How can a binder cover a patch of valines, prolines and isoleucines when arginines and glutamates lie right beside it? Nonpolar side chains benefit from being shielded from water, whereas charged ones are costly to bury without a partner. This is the problem posed by a largely helical site on the target, a response regulator from Phyllobacteriaceae.

The target sequence, which may be one domain of the protein: MPVDKMAVPGSPVAARFHDHSQVNIQPSVVAVGNVPVNLVVVTRIAERAKLRAVSLSPSDAIRNLPSLTPIIVVIDGGVDNCECDTLLDVIQHCRRNSGQGHPRLLFLSTGRKTETQSLLHPVMDAVVAKPIVPERLEAVLADLAQQSR

The starting design, a 92-residue minibinder: NTKEIIYTIKEYLDQLKEAINEGDEYAVKVIIELIVDLLKELKKQIKKNEEDRKNYKKLKKEFRDIVEKNLGDKYKIEEKNGDLVLIPIDGN

The two are predicted to dock like this:
């Protein structure tokens, strides 16, 4: 069985959404970005926190987040500004439609402490600096999952 | 790109050495699994760059050496199709 079939960009994910099937394998965490190394780290650590995780490109996330209904989205800070703005809008829309504040948003920053604090968007529930310290990310993901409804 | 993956593996090798030094077995387990995954990703992306191939081989060797020297009572490390595989040892 291909290991990455559930998280691969460009897979037939869109076809699955049009038939209204609801499956128990919906992810709890969606990691969004274009840098494979960051996505591998996030998804591995999420799984250790007992959260089913998939990774998507920014464009796939924009299309699919409303249907995937994750409890947490992780956005890598290297995503293009236009796509990031669109992702934030999609997340705000999902939160308004759910009425529950889902999904929660974790941002992976480039480690600029002053810049990160001055740019903290109200949509962002947590920020973790890169390079990722595994125990720190695991703790933040677990906390966000515990507070999610 | 390969430069980001190489940088990240180097950072986790440093964190691995620290976790081993501190006796943090949980951190060690998490970090060695991450390095294995990142080495697989690096191998996938380095097809035509000779410098990247040299870095991959160097990082893979460094990781294998750390595991064999420091964790050999807990893990057996093997290579299958160029990928490192960690096999837990049921030793007491």
């Amino acid at each position: 069985m291909p290991v990455d079939k559930m998280a691969v960009p460009g897979s037939p994910v869109a076809a699955r959404f049009h038939d209204h099937s609801q499956v128990n394998i919906q992810p709890s965490v969606v990691a969004v970005g274009n840098v494979p190394v960051n996505l591998v780290v996030v998804t591995r650590i999420a799984e250790r926190a007992k959260l089913r995780a998939v990774s998507l490109s920014p464009s796939d996330a924009i299309r699919n987040l409303p249907s995937l209904t994750p409890i947490i989205v992780v956005i890598d800070g290297g995503v293009d500004n236009c796509e990031c703005d669109t992702l934030l809008d999609v997340i705000q829309h999902c939160r308004r439609n759910s009425g529950q504040g889902h999904p929660r948003l974790l941002f992976l920053s480039t480690g600029r402490k002053t810049e990160t604090q001055s740019l903290l968007h109200p949509v962002m529930d947590a920020v973790v600096a890169k390079p990722i310290v595994p125990e720190r990310l695991e703790a933040v993901l677990a906390d966000l999952a515990q507070q999610s409804r | 790109n390969t430069k980001e993956i190489i940088y990240t593996i180097k950072e986790y090798l440093d964190q691995l050495k620290e976790a081993i030094n501190e006796g943090d077995e949980y951190a060690v387990k998490v970090i060695i699994e991450l390095i294995v995954d990142l080495l697989k990703e690096l191998k996938k992306q380095i097809k035509k760059n000779e410098e990247d191939r040299k870095n991959y081989k160097k990082l893979k060797k460094e990781f294998r050496d750390i595991v064999e020297k420091n964790l050999g009572d807990k893990y057996k490390i093997e290579e299958k199709n160029g990928d490192l595989v960690l096999i837990p040892i049921d030793g007491n």

All structures and binding outcomes here come from computation, and only experiments could confirm them. Each variant is made from the best design so far, called the template, and compared with it. Substitutions are always in the binder.

## Variant 1

Problem: What does Asp37→Asn, in helix 2, do to the starting design?

Solution: Predicted binding is weaker. The substitution removes a negative charge while keeping nearly the same shape. Neither design can be placed reliably on the target, so no particular contact explains the result.

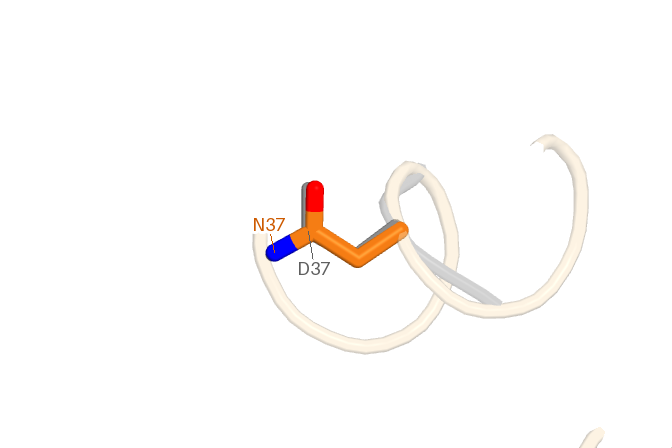
Asp37→Asn, with the old binder overlaid on the new pose, the old side chain gray and the new one orange; target residues, blue in close-ups, are too distant to appear here. Throughout, dashed lines are the polar contacts of just the one model drawn; some don't hold up in repeat predictions, and the text doesn't count them.

## Variant 2

Problem: How does Thr8→Phe fare in helix 1?

Solution: It is predicted to be harmful. A large aromatic ring replaces a small polar side chain, but the added nonpolar surface leaves the binding arrangement unresolved.

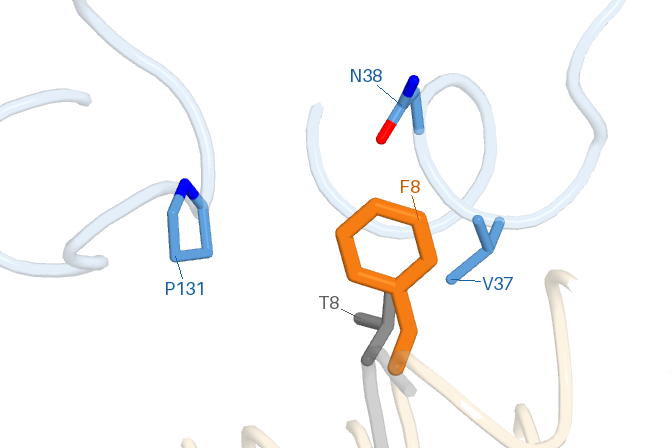
Thr8→Phe with target Val37, Asn38 and Pro131.

## Variant 3

Problem: What follows from combining Tyr26→Glu and Asp37→Asn in helix 2?

Solution: Predicted binding weakens. The helix loses a ring, and a negative charge effectively moves toward its start. With the pose still uncertain, the cause is unclear.

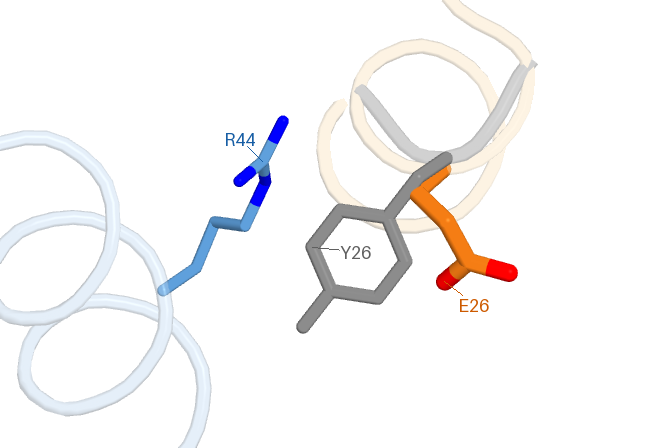
Tyr26→Glu with target Arg44, the old binder overlaid on the new pose.

## Variant 4

Problem: Helix 2 receives Leu34→Tyr and Gln45→Tyr. What is the effect?

Solution: The pair is predicted to be harmful. Both substitutions add bulky rings tipped with hydroxyls, yet no dependable pose emerges in which to judge their fit.

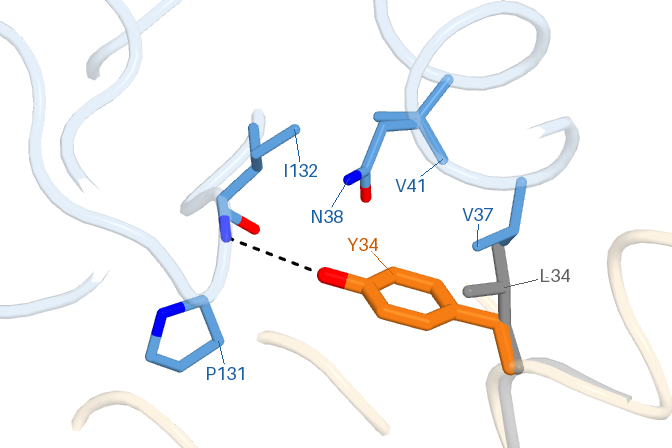
Leu34→Tyr with target Val37, Asn38, Val41, Pro131 and Ile132, the old binder overlaid on the new pose.

## Variant 5

Problem: What happens with Glu4→Gln in helix 1 and Leu38→Ala in helix 2?

Solution: Binding is predicted to be weaker. One substitution neutralizes an acid and the other cuts back a nonpolar side chain. Their effects cannot be separated, and the binder's placement stays in doubt.

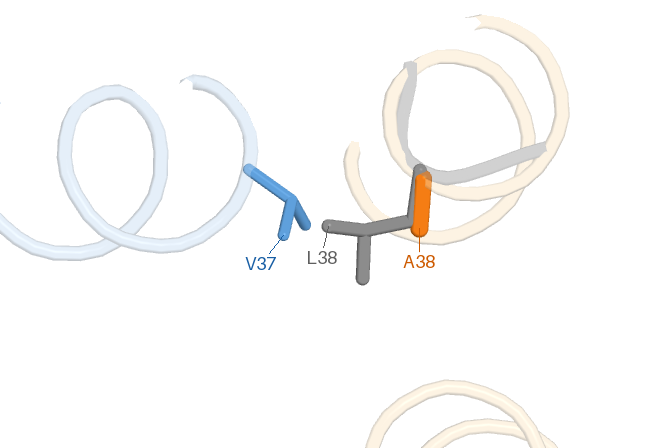
Leu38→Ala with target Val37, the old binder overlaid on the new pose.

## Variant 6

Problem: How do Gln15→Glu in helix 1 and Val30→Ala in helix 2 affect the design?

Solution: Together they weaken predicted binding. The binder gains a charge and loses two methyl groups, with no trustworthy contacts to show which matters.

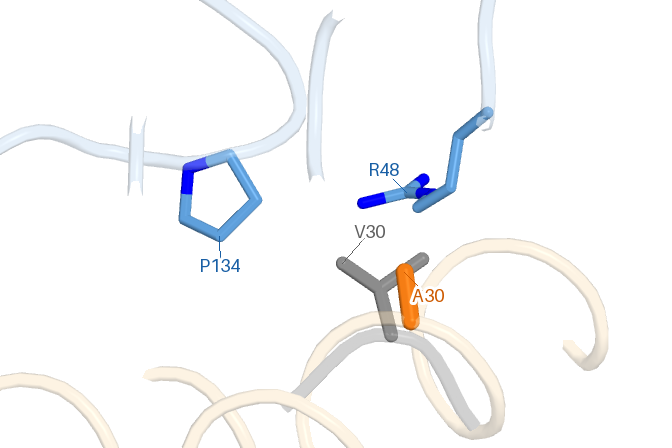
Val30→Ala with target Arg48 and Pro134.

## Variant 7

Problem: Leu34→Ile and Leu38→Phe reshape two nonpolar side chains in helix 2. What results?

Solution: The reshaping is predicted to be harmful. Isoleucine branches nearer the backbone than leucine, and phenylalanine is larger and flatter. Shape may matter, but the pose is too uncertain to say how.

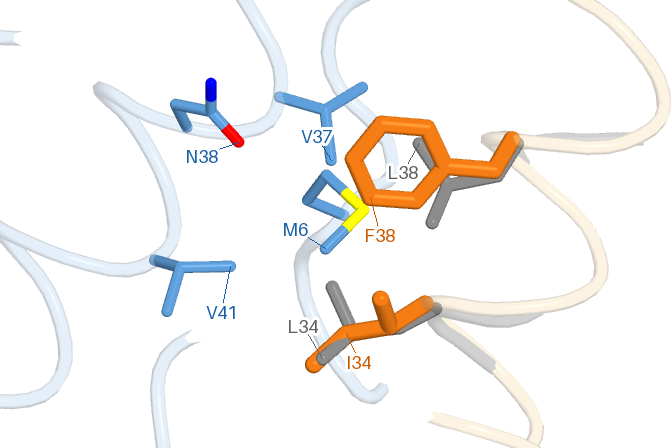
Leu34→Ile and Leu38→Phe with target Met6, Val37, Asn38 and Val41, the old binder overlaid on the new pose.

## Variant 8

Problem: What comes of Glu41→Val in helix 2?

Solution: Predicted binding is stronger, and this variant becomes the template. The binder now adopts a well-defined pose, although its new valine makes no consistent contact with the target. The benefit therefore seems indirect. Removing the acid may make it easier to bring this part of the helix near the nonpolar surface around target Pro36.

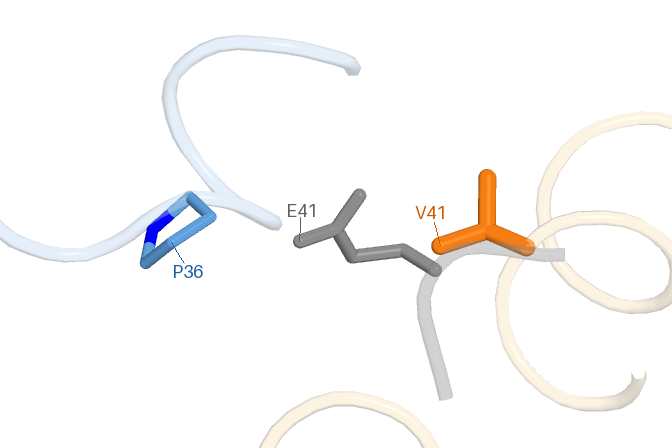
Glu41→Val with target Pro36.

## Variant 9

Problem: How does the new template respond to Thr8→Ile in helix 1?

Solution: Predicted binding becomes weaker. Binder Thr8 rests against target Val37, and with isoleucine the pose is no longer reliable. Since phenylalanine also fares poorly here, the position may have little spare room or may favor threonine's hydroxyl.

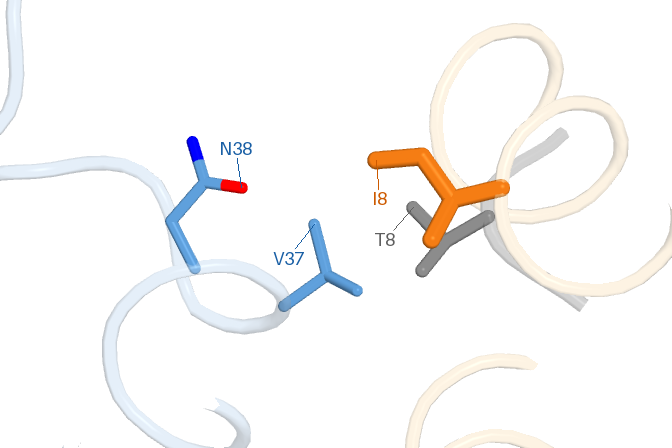
Thr8→Ile with target Val37 and Asn38.

## Variant 10

Problem: What is the effect of Asp24→Pro in a loop together with Ile31→Leu in helix 2?

Solution: Predicted binding is about the same, so the template stays. Binder Asp24 sits near the similarly charged target Glu135, whereas proline lies against it without that repulsion. Binder Leu31 meets target Pro134 more fully than isoleucine does. Binder Tyr26 also gains contact with target Glu135, and binder Leu38 with target Val37. These apparent gains bring no clear advantage, and the contacts do not reveal why.

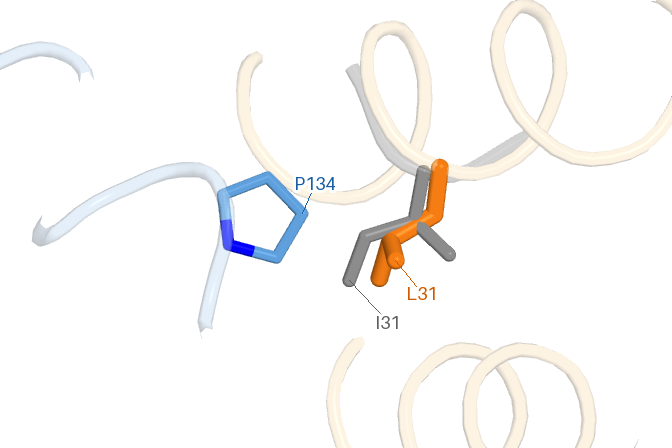
Ile31→Leu with target Pro134.

## Variant 11

Problem: Tyr26→Phe removes a hydroxyl from helix 2. What does that do?

Solution: It is predicted to be harmful. Binder Tyr26 lies against target Glu138 and hydrogen-bonds to it, while the phenylalanine variant has no dependable placement. A purely nonpolar ring is plausibly a poor neighbor for this carboxylate.

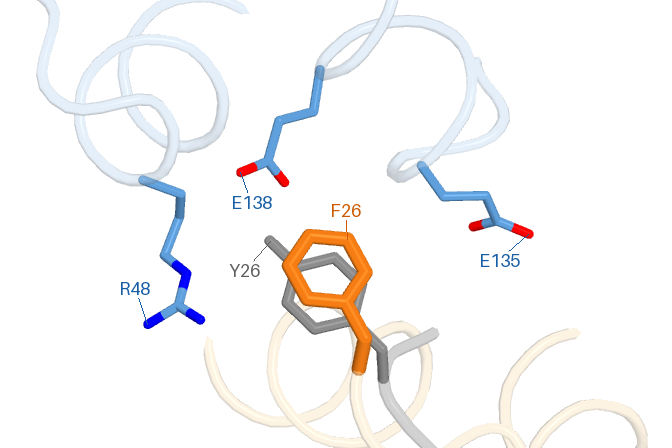
Tyr26→Phe with target Arg48, Glu135 and Glu138.

## Variant 12

Problem: How do Glu11→Phe in helix 1 and Val30→Ile in helix 2 fare?

Solution: The pair is predicted to be helpful, and both enter the template. Each position keeps its partners: target Pro131 for binder residue 11, and target Arg48 and Pro134 for residue 30. Binder Leu38 also gains contact with target Val37 and Val40. Aromatic rings often sit well against proline, and isoleucine offers more nonpolar surface than valine. Better packing is thus a reasonable inference, though neither substitution can be credited alone.

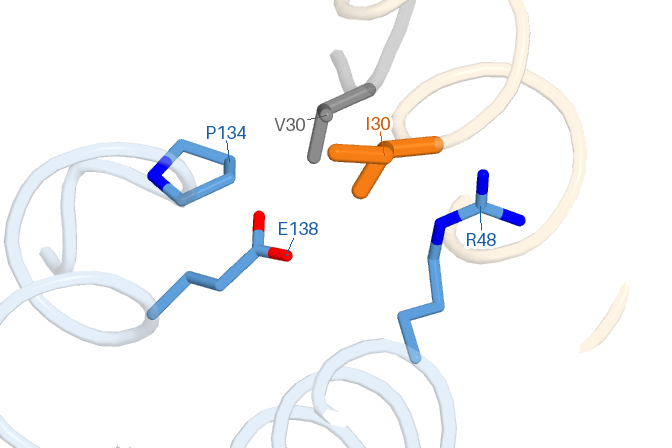
Val30→Ile with target Arg48, Pro134 and Glu138.

## Variant 13

Problem: What does Ile30→Arg do at the same helix 2 position?

Solution: Predicted binding is far weaker. Isoleucine nestles against target Arg48 and Pro134, but with arginine the binder loses its defined pose. A long, positive side chain probably both repels target Arg48 and makes a poor cover for the proline.

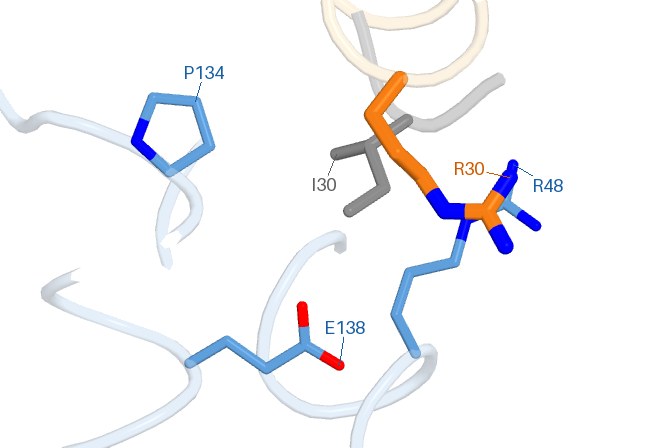
Ile30→Arg with target Arg48, Pro134 and Glu138.

## Variant 14

Problem: What follows from Ile5→Thr in helix 1?

Solution: Predicted binding strengthens, and the substitution is kept. Threonine preserves isoleucine's contact with target Val37, while neighboring binder Glu4 now touches target Val35 and hydrogen-bonds to target Asn38. The smaller side chain may let this end of the helix settle closer.

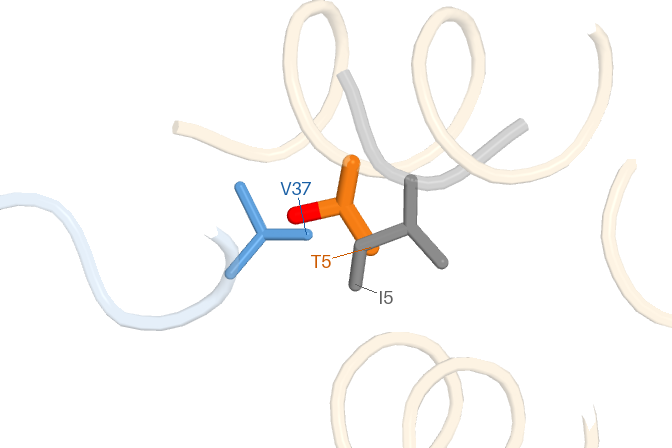
Ile5→Thr with target Val37.

## Variant 15

Problem: What happens when Asp24→Asn in the loop accompanies Tyr26→Lys in helix 2?

Solution: The combination is predicted to be helpful and is carried forward. Binder Asn24 only grazes target Glu135, but the like-charge pairing is gone. Binder Lys26 just brushes target Glu138, giving up tyrosine's hydrogen bond, and the bond from binder Glu4 to target Asn38 also disappears.

A better charge match with the two target glutamates may outweigh these losses. That would fit Tyr26→Phe, which loses the hydrogen bond with no charge to compensate. Each substitution's share remains unknown.

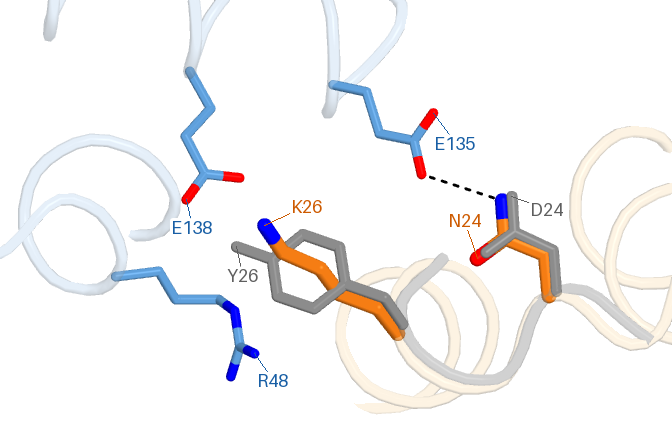
Tyr26→Lys and Asp24→Asn with target Arg48, Glu135 and Glu138.

## Variant 16

Problem: How does the template respond to Lys29→Glu and Ile31→Asn in helix 2?

Solution: Predicted binding is weaker, so neither is kept. Binder Glu29 forms a salt bridge with target Arg48, which lysine scarcely reaches, and binder residue 31 stays at the fringe of target Pro134. Binder Glu4 regains its hydrogen bond to target Asn38, and binder Asp37 meets target Val40. These contacts do not explain the decline. Asparagine may disturb the binder's own nonpolar packing, or the added acid may be unfavorable overall.

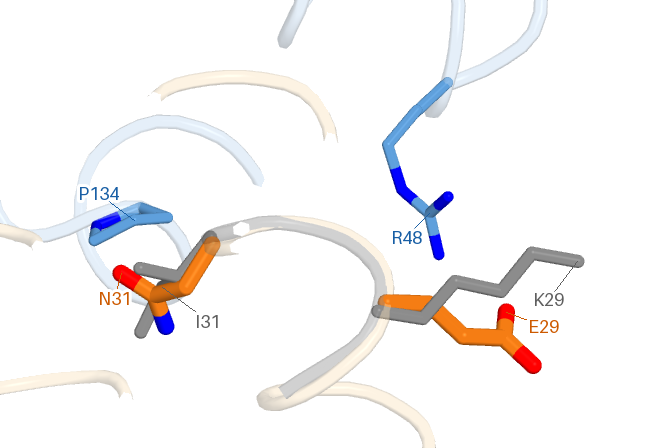
Lys29→Glu and Ile31→Asn with target Arg48 and Pro134.

## What the target favors

The best design overall is variant 15, whose predicted binding is far stronger than that of the start. It carries Ile5→Thr, Glu11→Phe, Asp24→Asn, Tyr26→Lys, Val30→Ile and Glu41→Val, and its interface is modelled with confidence.

Its sequence: NTKETIYTIKFYLDQLKEAINEGNEKAVKIIIELIVDLLKVLKKQIKKNEEDRKNYKKLKKEFRDIVEKNLGDKYKIEEKNGDLVLIPIDGN

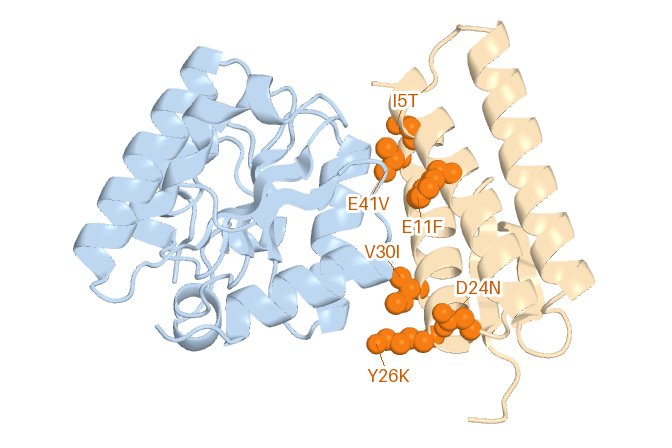
The final complex, with the target pale blue, the binder pale orange and side chains that differ from the start shown as orange spheres.

Along binder helix 1, the predictions favor compact threonines at positions 5 and 8 against target Val37, and aromatic rings at 7 and 11 against target Pro131. Binder Tyr12 contacts target Val41 and Pro134 and hydrogen-bonds to the backbone of target Ile132. At the edge, binder Asn1 and Glu4 meet target Pro36 and Val35, respectively.

Along helix 2, they favor aliphatic side chains bordered by acids. Binder Ile30 covers target Arg48 and Pro134, binder Leu34 meets target Val41, Arg44 and Pro134, and binder Leu38 lies across target Val37, Val40 and Val41. Binder Glu33 and Asp37 form salt bridges with target Arg48 and Arg44, respectively. Binder positions 1, 7, 12 and 33 are never varied, so their roles rest on the modelled structure alone.

Around this core, the predictions favor valine over glutamate at binder position 41, and a neutral residue 24 paired with a positive residue 26 near the target's glutamates. They argue against extra bulk at 8, phenylalanine at 26 and especially arginine at 30.